# Substitutions in a minibinder against a PIN-family protein

The binder covered a mostly helical surface on its target, a putative PIN-family toxin component of a toxin-antitoxin system from the DPANN group. The site combined nonpolar side chains, flanking lysines and the exposed backbone of a strand.

Target sequence: MKITVDTNILISATFWNGDSQKIIELVEEKKVILVLSKEILKEYAEVLQYKDVQEKVEKHKLALKHSILKIAQLSTIVEPHQKLSIIKDDPDDNIILECALEGKVDYIISQDKHLLKFNGFEGIKILTPKDFLQVFLKEKS

Starting binder: QNPHMLTIKLKKEFFTEYIEKLQGAIIKAKEEEGDEEMAEAHEEMKEDMLKELTKIMAELAKLEQ

The predicted pose of the binder on its target:
């Protein structure tokens, strides 16, 4: 089972206990394959430069388990060959679709309304973190 | 192409680029901001990234021979 997640899912998993964090735990346990691109990792790293440093100075432990080092270690990285312009309102959403297509993933995980409105893309299902966890539990059983 | 070798090469590129960015951030924190605590945090992250890059380079060398 292969997934791509958007940057906000990675951020949520880094700093908060919840469904996004549980999905990354499934990746750590090798039950799910996380597929990202260099562009997604770069965006994640840019956001973390402010938040990761602040957390390290002030609180220094809980959010770091899903830091940029760990996410990069856990992921399979692909290089998208096809540029997409399907979502014209948000070019960053096209970056997620390009990665998912190259990786031939089963699911895209996002809270983004623009992605979720797609109701599927090239045989790839787009789910919230909560809905993905429900699907994963059913397929496991 | 070997998908496993490709992901390792792309990881090498990512970690190399990130380490270079951290080097610049360390210099900025020390010399422009006088923020030794921030510089130390960046140094710790850089050391962890260098350890991972070393593992990646060893794995890549093994796959190429």
């Amino acid at each position: 089972m292969k997934i791509t997640v958007d940057t906000n899912i990675l951020i949520s998993a880094t700093f908060w206990n919840g469904d996004s964090q549980k999905i990354i735990e499934l990746v750590e346990e090798k039950k799910v394959i996380l597929v990202l691109s260099k562009e997604i990792l770069k965006e994640y790293a840019e956001v973390l430069q402010y938040k990761d440093v602040q957390e390290k100075v002030e609180k220094h432990k809980l959010a770091l388990k899903h830091s940029i080092l760990k996410i990069a270690q856990l992921s399979t990285i692909v290089e998208p060959h096809q540029k997409l312009s399907i979502i014209k309102d948000d070019p960053d959403d096209n970056i997620i679709l390009e990665c998912a297509l190259e990786g031939k993933v089963d699911y895209i995980i996002s809270q983004d309304k623009h992605l979720l409105k797609f109701n599927g893309f090239e045989g790839i299902k787009i789910l919230t973190p909560k809905d993905f966890l429900q699907v994963f539990l059913k397929e496991k059983s | 192409q070997n998908p496993h070798m490709l992901t390792i090469k792309l990881k090498k590129e990512f970690f190399t680029e990130y380490i270079e960015k951290l080097q610049g951030a360390i210099i900025k924190a020390k010399e422009e901001e006088g923020d030794e605590e921030m510089a130390e945090a960046h140094e710790e992250m850089k050391e962890d990234m260098l350890k991972e890059l070393t593992k990646i380079m060893a794995e890549l060398a093994k796959l190429e021979q």

On the binder's first helix, F14, F15 and Y18 covered target L41, A45, I68, L69 and A72, while T7 and K11 hydrogen-bonded to the target's backbone. The second helix reached target V53, K56, V57, L69 and Q73. All structures and binding effects were computed, and none was tested experimentally. Each design was built from and compared with the reference, the best binder up to that point.

## 1. F14->L

The F14->L variant was predicted to lose affinity for the target. The phenylalanine had nestled among target L41, I68 and A72, whereas the leucine variant could not be placed reliably. Leucine is also nonpolar, so the ring's size and shape probably mattered. F14 was retained.

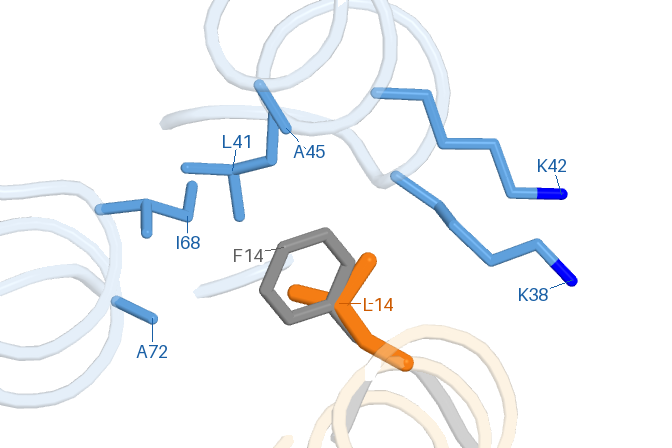
F14->L, with the old side chain gray, the new one orange, and target residues including L41, I68 and A72 blue. In every panel, a dashed line is a polar contact in that particular model; the text goes by what most predictions agree on, which may be fewer bonds.

## 2. K21->M and M49->L

With K21->M and M49->L, the binder was expected to bind about as before. K21 had only grazed target E46 and Q49, and methionine rested against target A45 and Q49. On the second helix, L49 kept methionine's contact with target L69 but lost I68. Gains and losses may have cancelled, and neither substitution was kept.

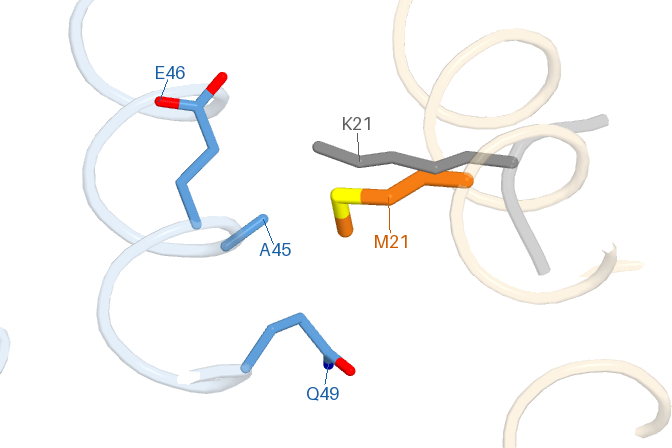
K21->M beside target A45, E46 and Q49.

## 3. Y18->F and K21->Y

Y18->F with K21->Y left the modelled hold on the target essentially as it was. Without the hydroxyl, residue 18 still met target A45 but no longer I68, which binder M45 now touched. Y21 leaned on target Q49. Contacts seemed redistributed without net benefit, and the reference stood.

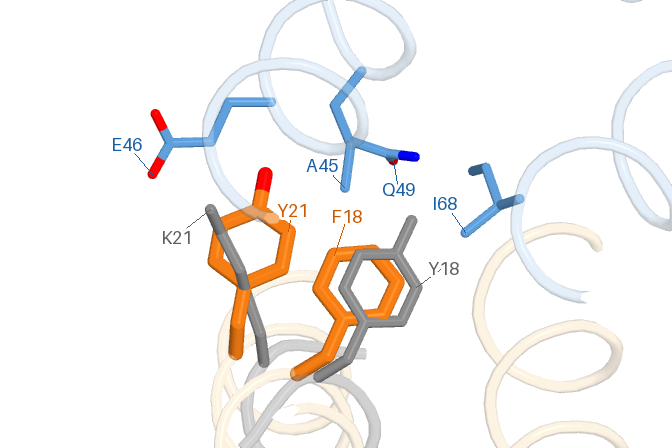
Y18->F and K21->Y with target A45, E46, Q49 and I68.

## 4. F14->E and M38->F

The complex carrying F14->E and M38->F was computed to be less tight than the reference. F14 had occupied the nonpolar patch and M38 had touched target V53, but the variant's position was uncertain. Burying a carboxylate near target L41 and I68 was a plausible cost, though the two effects were not separated. Both were dropped.

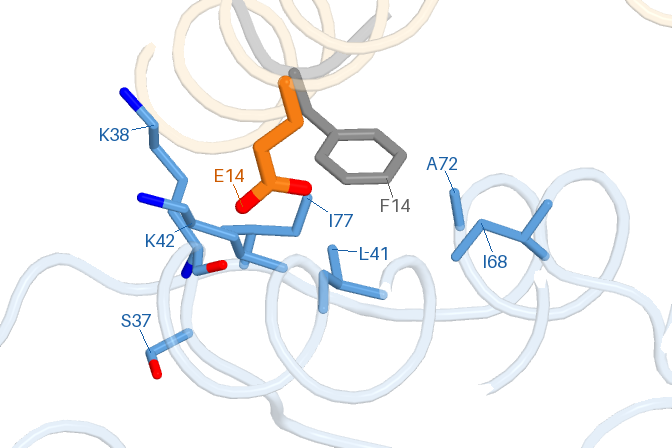
F14->E laid onto the reference pose, near target L41, I68 and A72.

## 5. T7->N

Predicted engagement of the target by the T7->N variant persisted roughly unchanged. Asparagine preserved threonine's hydrogen bond to the backbone of target I77 and added contact with target T76. Either small polar residue apparently suited the strand, and T7 stayed.

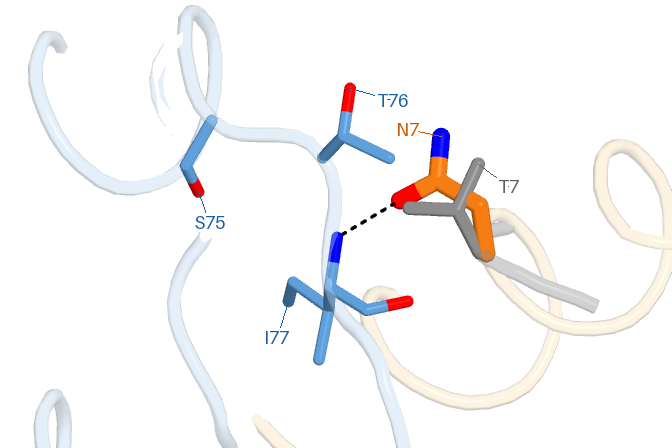
T7->N alongside target S75, T76 and I77.

## 6. Y18->K and E52->N

The variant with Y18->K and E52->N lost predicted affinity. Y18 had covered target A45 and I68, while E52 had touched target L69 and hydrogen-bonded to Q73. No dependable arrangement emerged for the variant. A charge on nonpolar surface, a shorter reach at position 52, or both could have been responsible. Neither was kept.

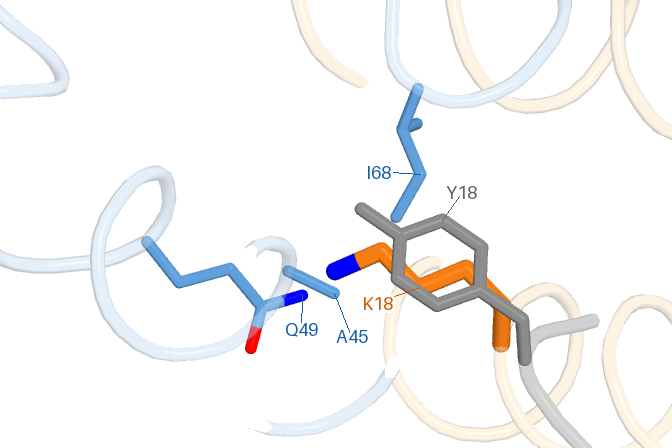
Y18->K near target A45, Q49 and I68.

## 7. F15->K and A41->W

Given F15->K and A41->W, the binder was expected to bind more loosely. F15 had lain against target L69 and A72, and A41 had just brushed target K56. The new contacts could not be assigned with confidence. Lost aromatic cover and crowding by tryptophan were both possible causes, and the reference remained.

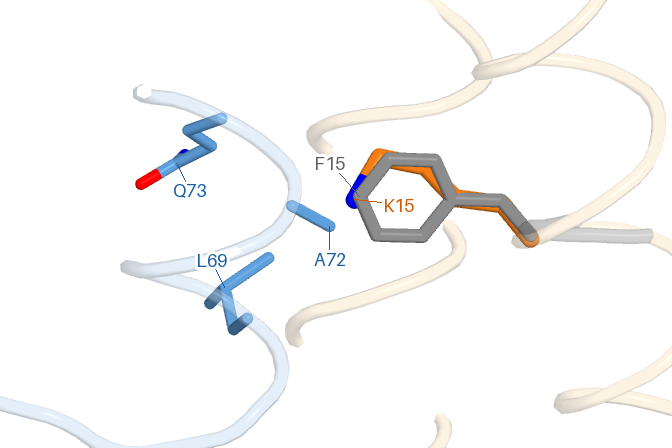
F15->K laid onto the reference pose, with target L69, A72 and Q73.

## 8. H42->Y

H42->Y made the predicted hold on the target far tighter. Histidine on the second helix had scarcely reached target V53, whereas tyrosine settled against it, and binder D48 gained a salt bridge to target K56. The larger ring probably filled a gap and helped seat the helix. This design became the reference.

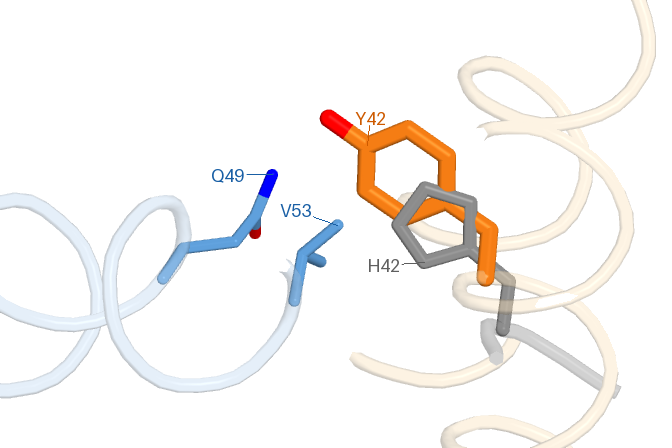
H42->Y beside target Q49 and V53.

## 9. K21->L

The modelled complex with K21->L was far less tight than the reference. Lysine had only skimmed target E46 and Q49, yet the variant had no well-defined placement. The contacts did not explain this, particularly as methionine and tyrosine had been tolerated here in earlier paired substitutions. K21 stayed.

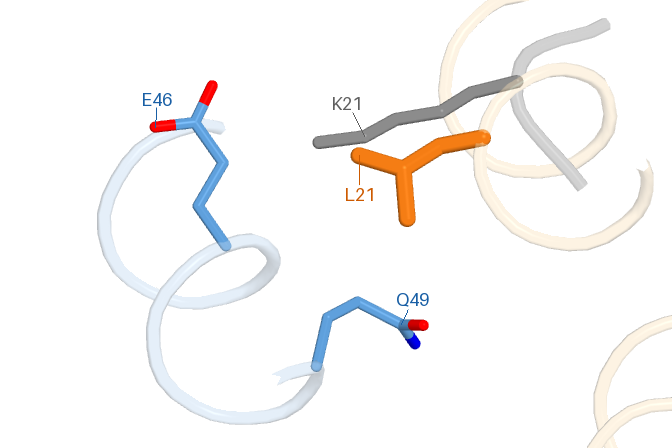
K21->L near target E46 and Q49.

## 10. A25->R

Computed engagement of the target intensified with A25->R. Alanine had made no lasting contact, while arginine extended from the first helix to target Y50, in a loop. Its length and flat guanidinium group likely suited that aromatic ring. R25 joined Y42 in the reference.

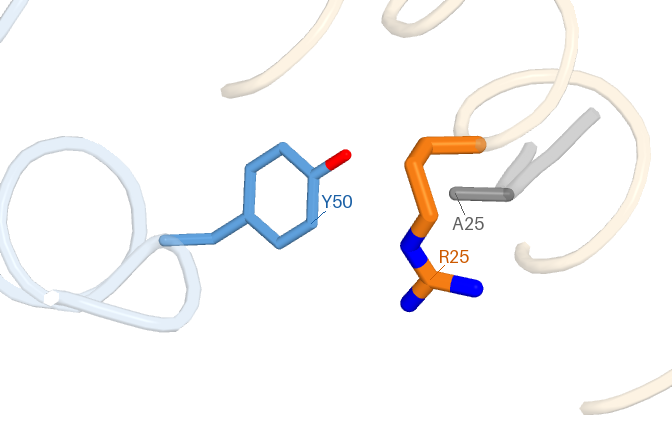
A25->R with target Y50.

## 11. T7->S and E36->L

The variant combining T7->S and E36->L was predicted to gain affinity. Serine kept the hydrogen bond to the backbone of target I77 but gave up the packing that threonine had made in the reference with target T76 and I77. Residue 36 had no persistent target contact in either form. The contacts did not account for the gain, and neither substitution could be credited alone. Both were carried forward.

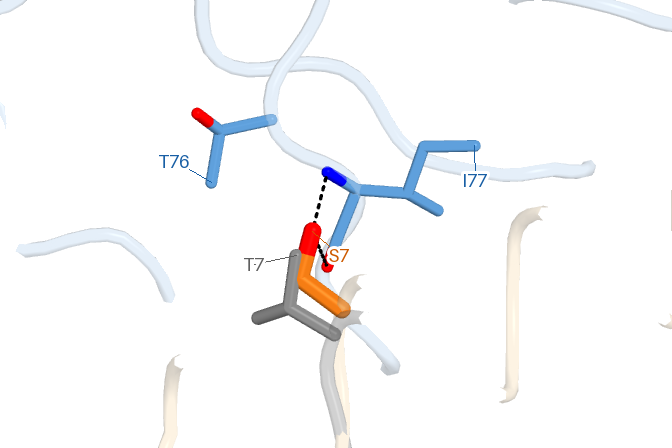
T7->S alongside target T76 and I77.

## 12. A41->R

With A41->R, the binder was expected to bind far more loosely. Alanine had sat against target K56, but arginine met target E58 and the binder shifted. Binder K11 lost its hydrogen bond to target Q73, F14 moved from target A72 toward K42 and A45, and L22 left target Y50. The long side chain probably did not fit, and A41 was retained.

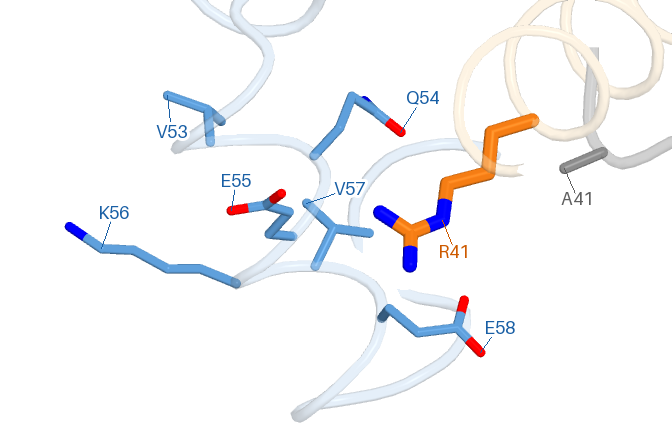
A41->R among target V53, K56, V57 and E58.

## 13. S7->Y and M49->Y

S7->Y with M49->Y left the computed hold much looser. S7 had bonded to the backbone of target I77 and M49 had touched target L69, while the variant found no convincing binding mode. Either ring may have been too bulky for its site. The pair was discarded.

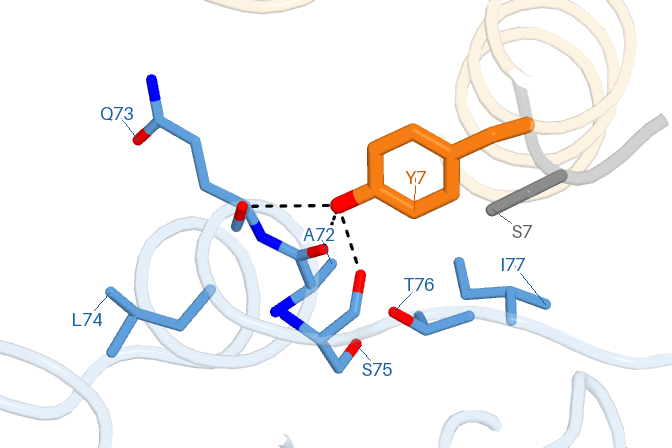
S7->Y near target S75, T76 and I77.

## 14. A41->E

The A41->E complex was predicted to be much weaker than the reference. Alanine's contact with target K56 gave way to a carboxylate near the like-charged target E58. The binder shifted, taking L22 and R25 off target Y50 and E37 off target V57. Repulsion may have contributed, but arginine had also fared badly, suggesting size as the shared problem. A41 stayed.

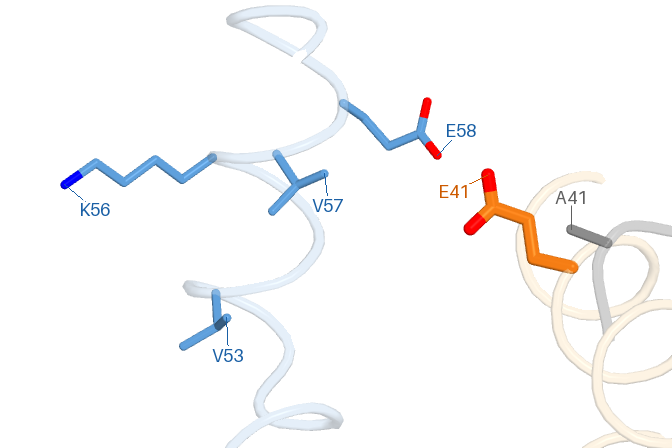
A41->E with target V53, K56, V57 and E58.

## 15. E43->Q

Modelled engagement of the target stayed about level with E43->Q. Neither side chain made sustained contact with the target, so this charge appeared unimportant. Binder M38 lost contact with target V57 at no evident cost. The reference was unchanged.

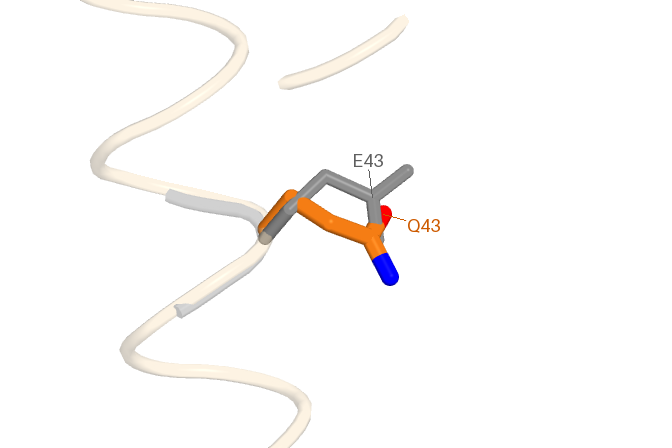
E43->Q, with no target residue close enough to draw.

## 16. K30->R and M45->Q

The variant with K30->R and M45->Q was computed to lose affinity. Residue 30 remained off the interface. M45 had bridged target V53, K56 and L69, whereas glutamine hydrogen-bonded to target Q54 and E58. The binder moved, parting L22 and R25 from target Y50 and E37 from target V57. Lost nonpolar packing seemed the likelier cause, although M45->Q was not tried alone. Neither was kept.

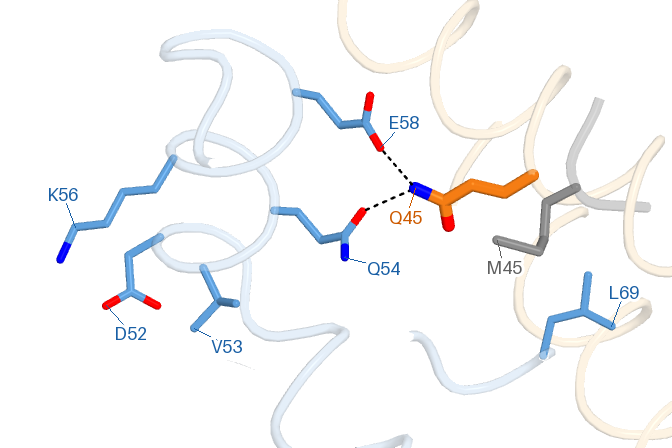
M45->Q among target V53, Q54, K56, E58 and L69.

## What the predictions favored

The best design carried T7->S, A25->R, E36->L and H42->Y. It was predicted to bind far more tightly than the start, with a confidently modelled interface.

Final binder: QNPHMLSIKLKKEFFTEYIEKLQGRIIKAKEEEGDLEMAEAYEEMKEDMLKELTKIMAELAKLEQ

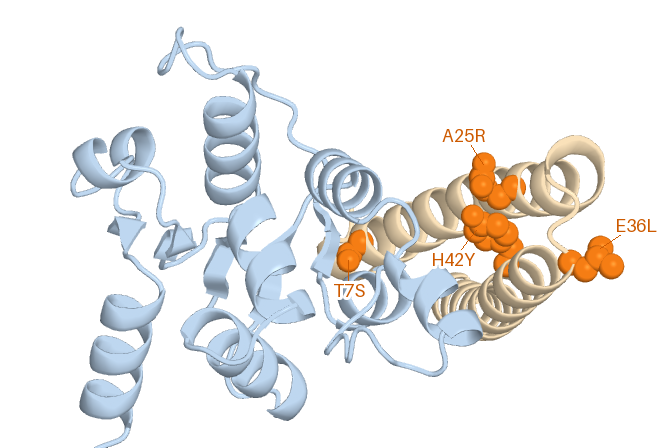
The final complex, with the target pale blue, the binder pale orange and the side chains that differ from the start as orange spheres.

On the binder's first helix, the predictions favored aromatic residues at 14, 15 and 18 over the target's nonpolar patch, with the clearest evidence for F14. A small polar residue at 7 and lysine at 11 bonded to the target's backbone, E13 and E17 paired with target K38, and L22 and R25 covered target Y50.

On the second helix, they favored tyrosine at 42 against target Y50 and V53, a small alanine at 41, and nonpolar side chains at 45 and 49. Binder D48 and E52 supplied polar links to target K56 and Q73.

They disfavored larger, charged residues at 41 and leucine at 14 or 21. Paired substitutions also argued, less firmly, against charges at 14, 15 or 18, bulky rings at 7 or 49, and a polar residue at 45.